# Fitting a nanobody to a DUF2199 domain protein

The site considered here, on a DUF2199 domain-containing protein from the Terrabacteria group, poses a mixed chemical problem. Nonpolar side chains lie among acidic residues and exposed backbone, so a binder must cover greasy surface while compensating the polar groups it strips of water.

Target sequence: MTTDCACGRPLDEHDRQIRFGLPDPVLDLPEREATAGVWLSHSTPGESVMMQVPGLGAFVRALLPVRLTGGYAVTYGVWIGVSPDDLQRAFRVWWAPEYVDLRLTGVLANRIAPWEVFGAAVELGVRDAEQTPWCEASPDAALASVLTQEWEHGPVLATLPG

Starting nanobody: EVQLVESGGGLVQPGGSLRLSCAASGVTYRSYLWGWFRQAPGKGREFVATHVTLGGRTRTNYADSVKGRFTISRDNAGNSVYLQMNSLRAEDTAVYYCLFIPFWNPNPDEPYEYWGQGTQVTVSS

A model of the two together, with the target as the first chain:
């Protein structure tokens, strides 16, 4: 039986993994622009870890960790806008042993409440060959704060879907 | 091919203002990063400000040392970026470089990262 936290939520909700389906700029497009000429690393956007949208950008999936009070965490599965060359470099190594050495820089392409960090520069590294890259650091002070501080879990969990 | 031309540098007294401009020749982009960096004598290149556009969404960011004094902006077409520098101090003296990174480029043989040649800003009495 799950016991309740003082924040009013069950304790088993404190370690959450939340995955965005698409980069926010892609969600803003008319359907024809969001599909015409789009390259995906797999059959659908949901199964893909890389995508390229003509006229809009190149994107790679990554994991964004947020530590919460009480030793809990939320991990956001986000999209990161990258240069076309960096997408190609990521693609060349993604399923090869060299993947563990992949390092990228890019910009956060999803809004994550309660922070205002969309578009913030971020540095990606690979921690585990079986995972997408992780957001490790940011020269953007707001995103750096998100990545390095321990956040009160109540306000953060209140922003997540049900 | 994208080429960047900086302008607007010069000599100014402490407390003064300058407006730097950087113009890109070429195509209209929907997603890109504009940046300003600076390099003082004997030091490494230092981040100053960025403006990110991803489709219709934007973000600006500033180094702590310039927040509240400098403003990055761009023209409506996205072909030029500006740095309005107010309340200038001696430590702002540097060569200022603009940076342009398109997030979409139909010509894979083109560079993905473009730097200007720099414009000197000198803040002195």
């Amino acid at each position: 039986m799950t016991t309740d936290c003082a924040c009013g939520r069950p304790l088993d909700e404190h370690d959450r993994q939340i995955r965005f389906g698409l980069p926010d700029p892609v969600l803003d497009l008319p359907e024809r622009e969001a599909t015409a000429g789009v390259w995906l690393s797999h059959s659908t956007p949901g199964e893909s870890v890389m995508m390229q949208v003509p006229g809009l950008g190149a994107f790679v999936r990554a994991l964004l960790p947020v530590r919460l009070t009480g030793g809990y965490a939320v991990t956001y599965g986000v999209w990161i806008g990258v240069s076309p060359d960096d997408l190609q470099r990521a693609f060349r190594v993604w399923w090869a042993p060299e993947y563990v050495d992949l390092r990228l820089t890019g910009v956060l392409a999803n809004r994550i409440a309660p922070w205002e960090v969309f578009g913030a520069a971020v540095e990606l590294g690979v921690r585990d060959a079986e995972q997408t890259p992780w957001c490790e650091a940011s020269p953007d002070a707001a995103l750096a704060s998100v990545l390095t501080q321990e956040w009160e879990h109540g306000p953060v969990l209140a922003t997540l879907p049900g | 091919e994208v080429q960047l031309v900086e302008s607007g540098g010069g000599l100014v007294q402490p407390g003064g203002s300058l407006r730097l401009s950087c113009a890109a020749s070429g195509v209209t982009y929907r997603s890109y990063l504009w940046g300003w960096f600076r390099q003082a004598p004997g030091k490494g290149r230092e981040f100053v400000a960025t403006h990110v556009t991803l489709g219709g969404r934007t973000r600006t960011n500033y180094a702590d040392s310039v927040k509240g004094r400098f403003t990055i902006s761009r023209d409506n077409a996205g072909n030029s970026v500006y740095l309005q520098m107010n309340s200038l101090r001696a430590e702002d003296t540097a060569v200022y470089y603009c940076l342009f990174i398109p997030f979409w480029n139909p010509n894979p043989d083109e560079p993905y990262e473009y730097w200007g040649q720099g414009t000197q800003v000198t803040v002195s009495s």

Numbering runs sequentially along each chain, not by an antibody scheme. Every structure and outcome below is predicted rather than measured. Each round alters the reference, meaning the best design so far, in its binding loops, CDR1 to CDR3.

## Round 1: G55D/F103L

Gly55 in CDR2 grazes target Pro25 and Leu56. Phe103 in CDR3 rests on target Val107 and pairs its backbone with that of target Ala58. The binder bearing G55D/F103L is predicted to fall far short of the reference. No reliable pose emerges, and the effects of the two changes cannot be separated.

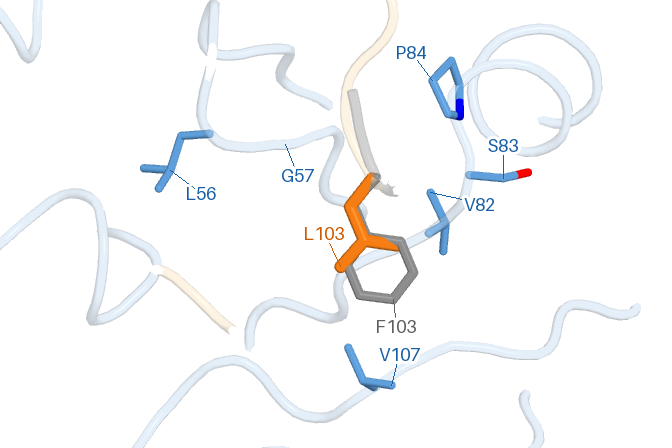
F103L near target Leu56, Val82 and Val107, with the old side chain gray, the new one orange and target residues blue. The close-ups each come from a single predicted structure, whose polar contacts are dashed; the text counts only contacts that most of the models share.

## Round 2: G55Y

The same glycine, beside target Pro25 and Leu56, becomes tyrosine. Set against the reference, G55Y ranks far lower in prediction. The complex cannot be modelled with confidence. The position may lack room for a side chain, or need a backbone shape that glycine adopts easily.

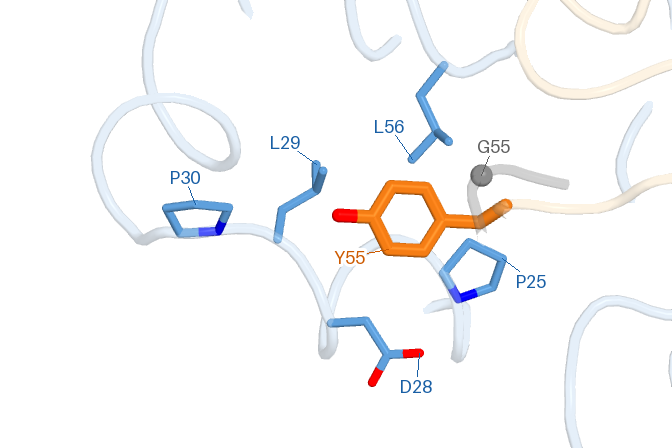
G55Y with target Pro25, Asp28, Leu29 and Leu56.

## Round 3: Y112S

Tyr112 in CDR3 lies against target Asp85. The Y112S variant's predicted engagement strengthens, and it becomes the reference. Serine keeps the contact, and a small polar group may suit the carboxylate better than a bulky ring does.

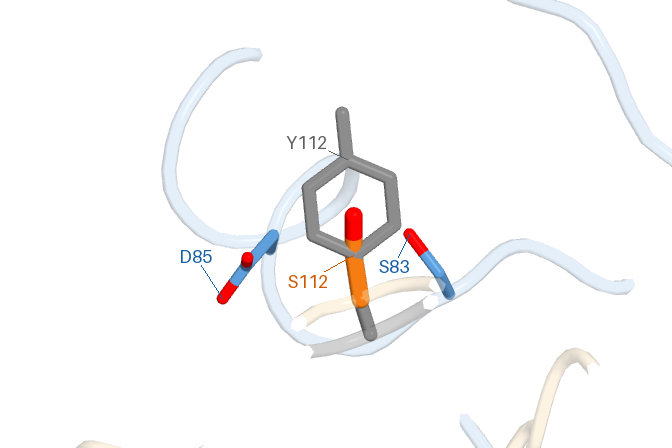
Y112S with target Ser83 and Asp85.

## Round 4: T58W

Thr58 in CDR2 has no consistent partner on the target. The binder bearing T58W is predicted to underperform the reference badly. Its placement is uncertain, so contacts offer no explanation, though the large indole might disturb the loop.

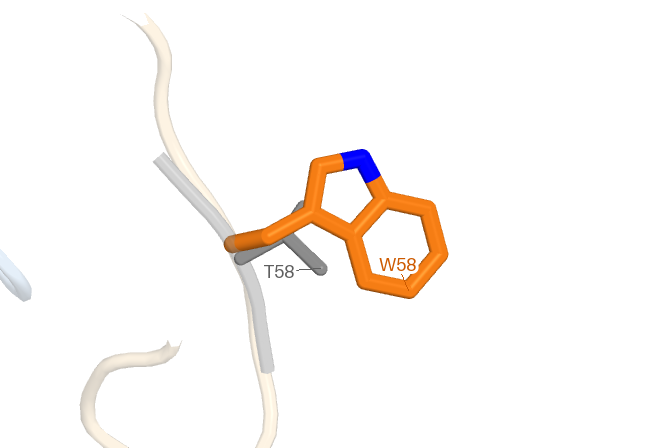
T58W, overlaid on the earlier design's pose.

## Round 5: L33F

Leu33 in CDR1 also lacks a lasting target contact. In computed standing, L33F surpasses the reference and replaces it. Phenylalanine just reaches target Val107. So light a touch explains little, but the ring may also improve packing within the binder.

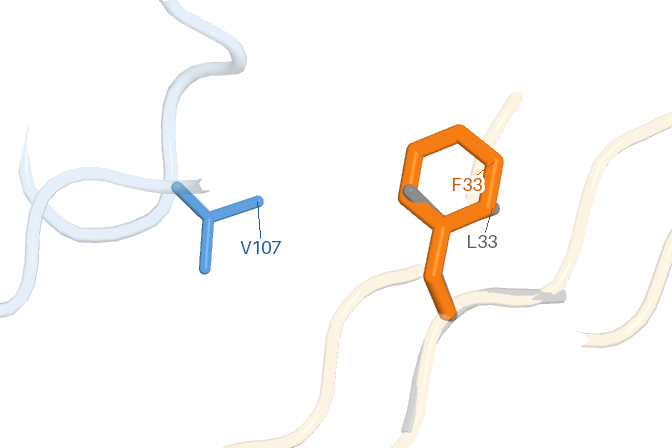
L33F with target Val107.

## Round 6: T58G

Binder Thr58, still without a regular partner, becomes glycine. The T58G variant's engagement is expected to weaken. Glycine only brushes target Phe118. Since tryptophan also fares poorly, the loop may prefer a moderate side chain that limits flexibility without crowding.

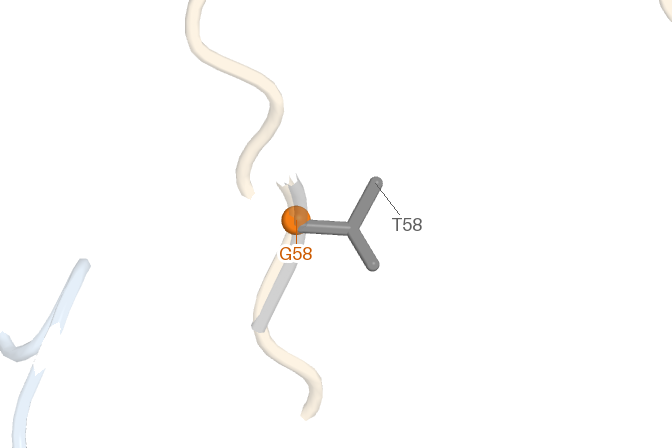
T58G in the binder's CDR2.

## Round 7: R30Y/F103L

Arg30 in CDR1 forms a salt bridge with target Glu33 and a hydrogen bond to the backbone of target Gly55. Binder Phe103 bonds to target Ala58 and covers target Val82 and Val107. The binder bearing R30Y/F103L is predicted to trail the reference by a wide margin.

Tyr30 leans on target Gly55 without arginine's polar bonds, while Leu103 keeps the backbone bond but loses the valines. Elsewhere, binder Trp104 gains contact with target Gly57, and binder Arg57 stops packing against target Asp24. Lost charge pairing, lost nonpolar contact or both could be responsible.

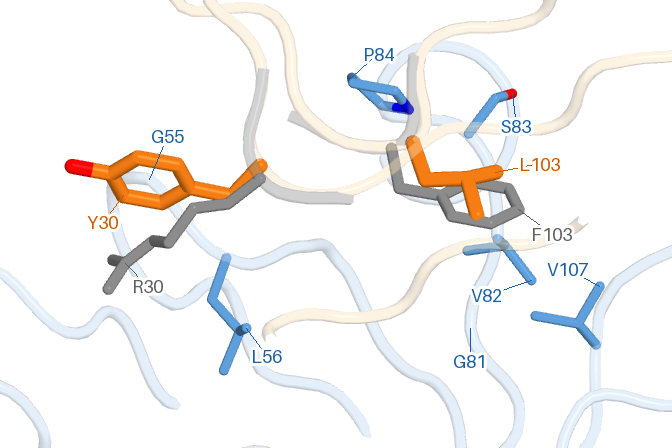
R30Y/F103L with target Gly55, Leu56, Val82 and Val107.

## Round 8: R30Y

Binder Arg30, the partner of target Glu33 and Gly55, now changes alone. Against the reference, R30Y has a far lower predicted standing. It yields no dependable pose. This change is therefore damaging by itself, probably because neutral tyrosine cannot replace the salt bridge. The separate cost of F103L remains unknown.

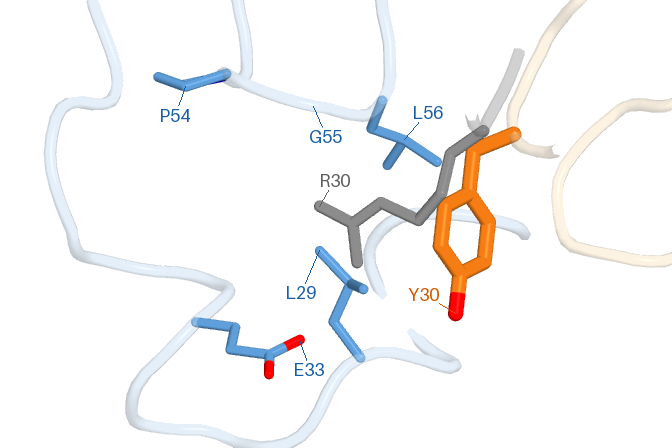
R30Y with target Glu33, Pro54 and Gly55.

## Round 9: P102L

Pro102 in CDR3 skims target Ser83 and Pro84. The P102L variant's modelled engagement intensifies, and the change is carried forward.

Leucine touches the same residues just as lightly, but other contacts shift. Binder Phe103 adds packing against target Gly81, and binder Ser112 trades its packing against target Asp85 for a backbone hydrogen bond. Removing proline's ring constraint plausibly lets the loop settle into a better fit.

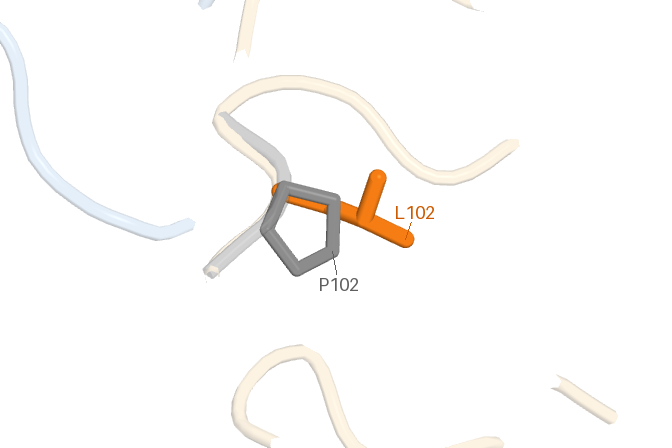
P102L in the binder's CDR3.

## Round 10: L54A

Leu54 in CDR2 nestles among target Pro25, Val107, Ala109 and Phe118. The binder bearing L54A is predicted to do far worse than the reference. No clear binding arrangement results. Alanine is presumably too short to cover this nonpolar patch and shield it from water.

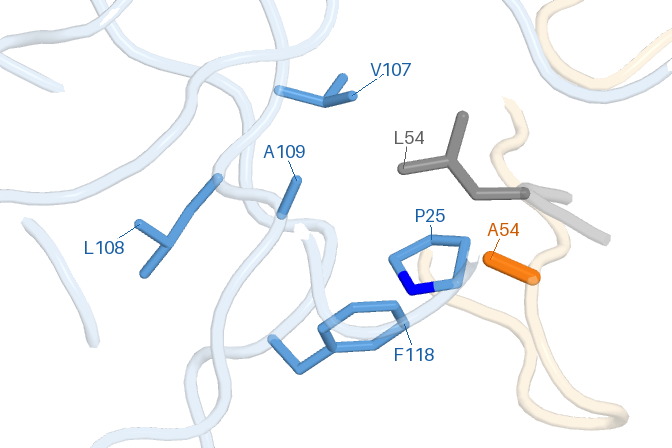
L54A with target Pro25, Val107, Ala109 and Phe118.

## Round 11: G56D

Gly56 in CDR2 makes no persistent target contact. In computed standing, G56D roughly matches the reference, which is retained. Aspartate finds no partner either and may face solvent. Binder Arg30 loses its hydrogen bond to target Gly55, which suggests that this bond is dispensable.

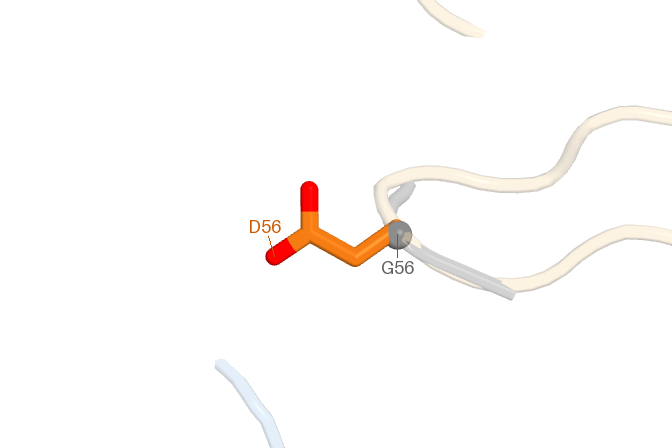
G56D in the binder's CDR2.

## Round 12: T58Q/N105V

Binder Thr58 by now lightly touches target Phe118, as Asn105 in CDR3 does target Pro84. The T58Q/N105V variant's engagement is predicted to strengthen, making it the reference.

Gln58 stays at the margin, while Val105 sits against target Pro84. Binder Ser112 also reaches that proline and adds a hydrogen bond to target Asp85. Valine should suit the nonpolar proline ring, but neither change is tested alone, so credit belongs to the pair.

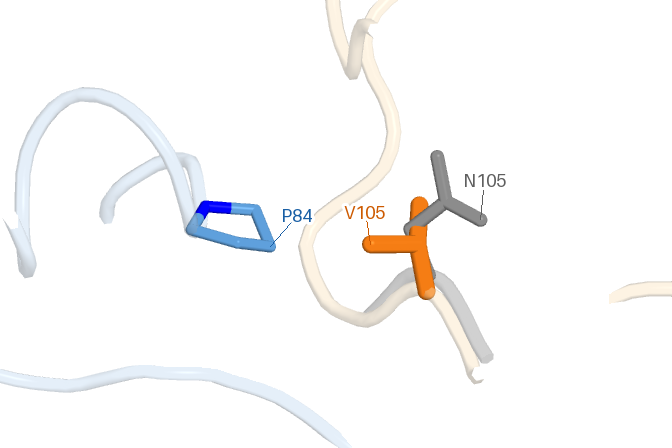
N105V with target Pro84.

## Round 13: S31R

Ser31 in CDR1 hydrogen-bonds to the backbone of target Leu56. The binder bearing S31R is predicted to underperform the reference severely. Its pose is unresolved. Serine can bond to backbone at close range, where arginine probably cannot fit.

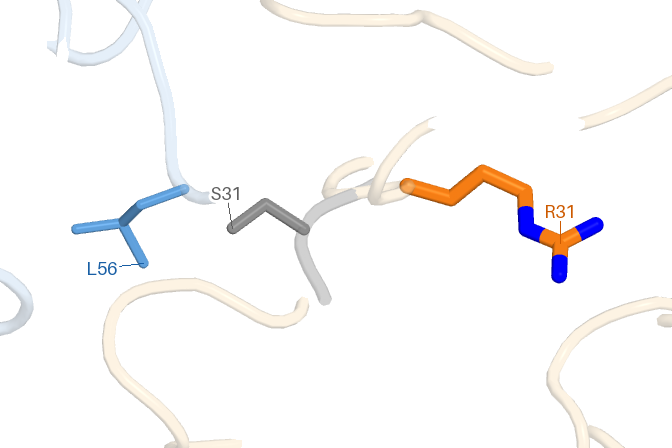
S31R, overlaid on the earlier design's pose, with target Leu56.

## Round 14: L102V/W104P

In CDR3, Leu102 grazes target Ser83 and Pro84, and Trp104 lies across target Gln52, Pro54 and Gly55. Set against the reference, L102V/W104P comes out far behind in prediction. No trustworthy complex emerges. Proline removes a broad ring and restricts the backbone, either of which could hurt, though valine may contribute too.

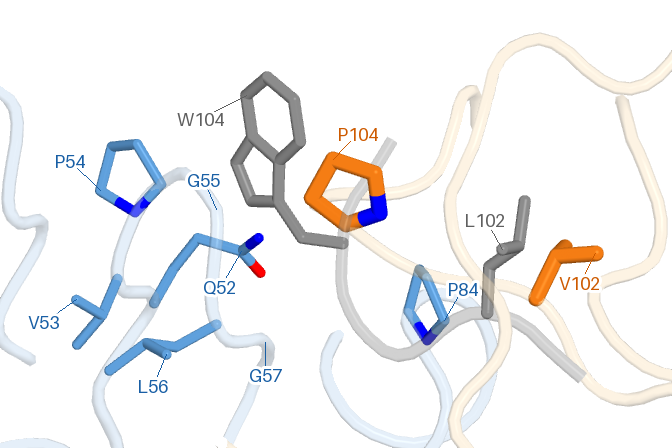
L102V/W104P with target Gln52, Pro54, Gly55 and Pro84.

## Round 15: W104L

Binder Trp104, spanning target Gln52, Pro54 and Gly55, now changes alone. The W104L variant's predicted engagement fades sharply. It cannot be placed reliably on the target. Leucine is nonpolar and free of proline's constraint, so the indole's broad, flat face seems to be what matters.

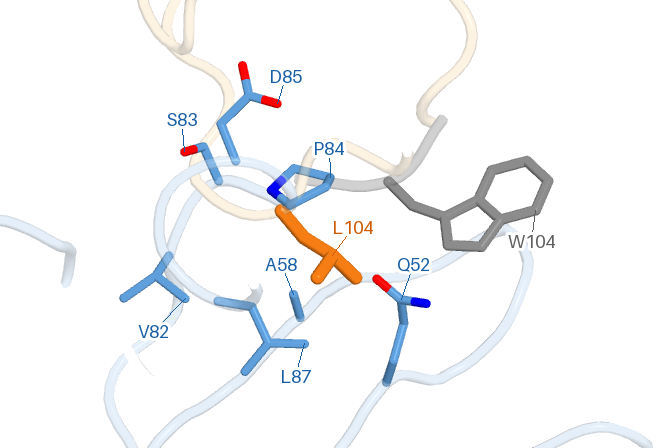
W104L, overlaid on the earlier design's pose, with target Gln52, Ala58, Val82 and Pro84.

## The resulting design: L33F/T58Q/P102L/N105V/Y112S

The best design overall is the reference from round 12. It is predicted to be far better than the starting nanobody, and its interface is modelled with confidence.

Final sequence: EVQLVESGGGLVQPGGSLRLSCAASGVTYRSYFWGWFRQAPGKGREFVATHVTLGGRQRTNYADSVKGRFTISRDNAGNSVYLQMNSLRAEDTAVYYCLFILFWVPNPDEPSEYWGQGTQVTVSS

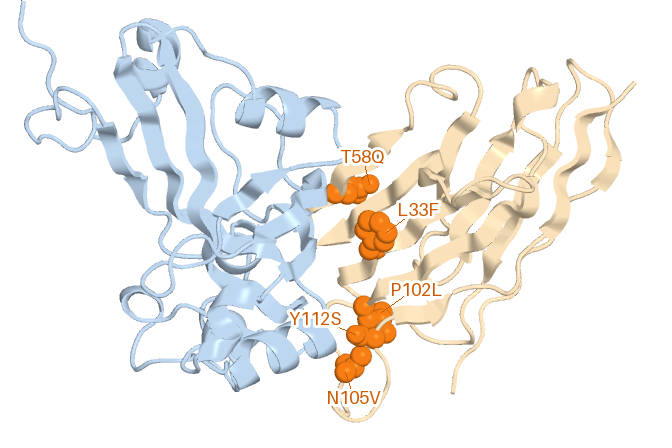
The final complex, with the target pale blue, the binder pale orange and side chains that differ from the start as orange spheres.

## What this target wants from a binder

The predictions favor a substantial nonpolar side chain at binder position 54 for the patch around target Val107 and Phe118, and a broad aromatic one at 104. They also favor a positive charge at 30 facing target Glu33, a small hydrogen-bonding residue at 31, and glycine at binder position 55.

Other contacts persist in the model without being tested singly. Binder Phe103 combines backbone pairing with nonpolar packing, Arg57 forms salt bridges with target Asp24 and Asp28, and binder Arg59 pairs with target Asp140.

The predicted gains come from positions that begin with little contact. Near target Pro84 and Asp85, the favored binder residues are Leu102, a small polar Ser112 and a nonpolar Val105, the last tested only with Gln58. Phenylalanine is preferred to leucine at 33. The predictions argue against shrinking 54 or 104, replacing the charge at 30 with tyrosine, crowding 31 or 55, and taking 58 to either extreme of size.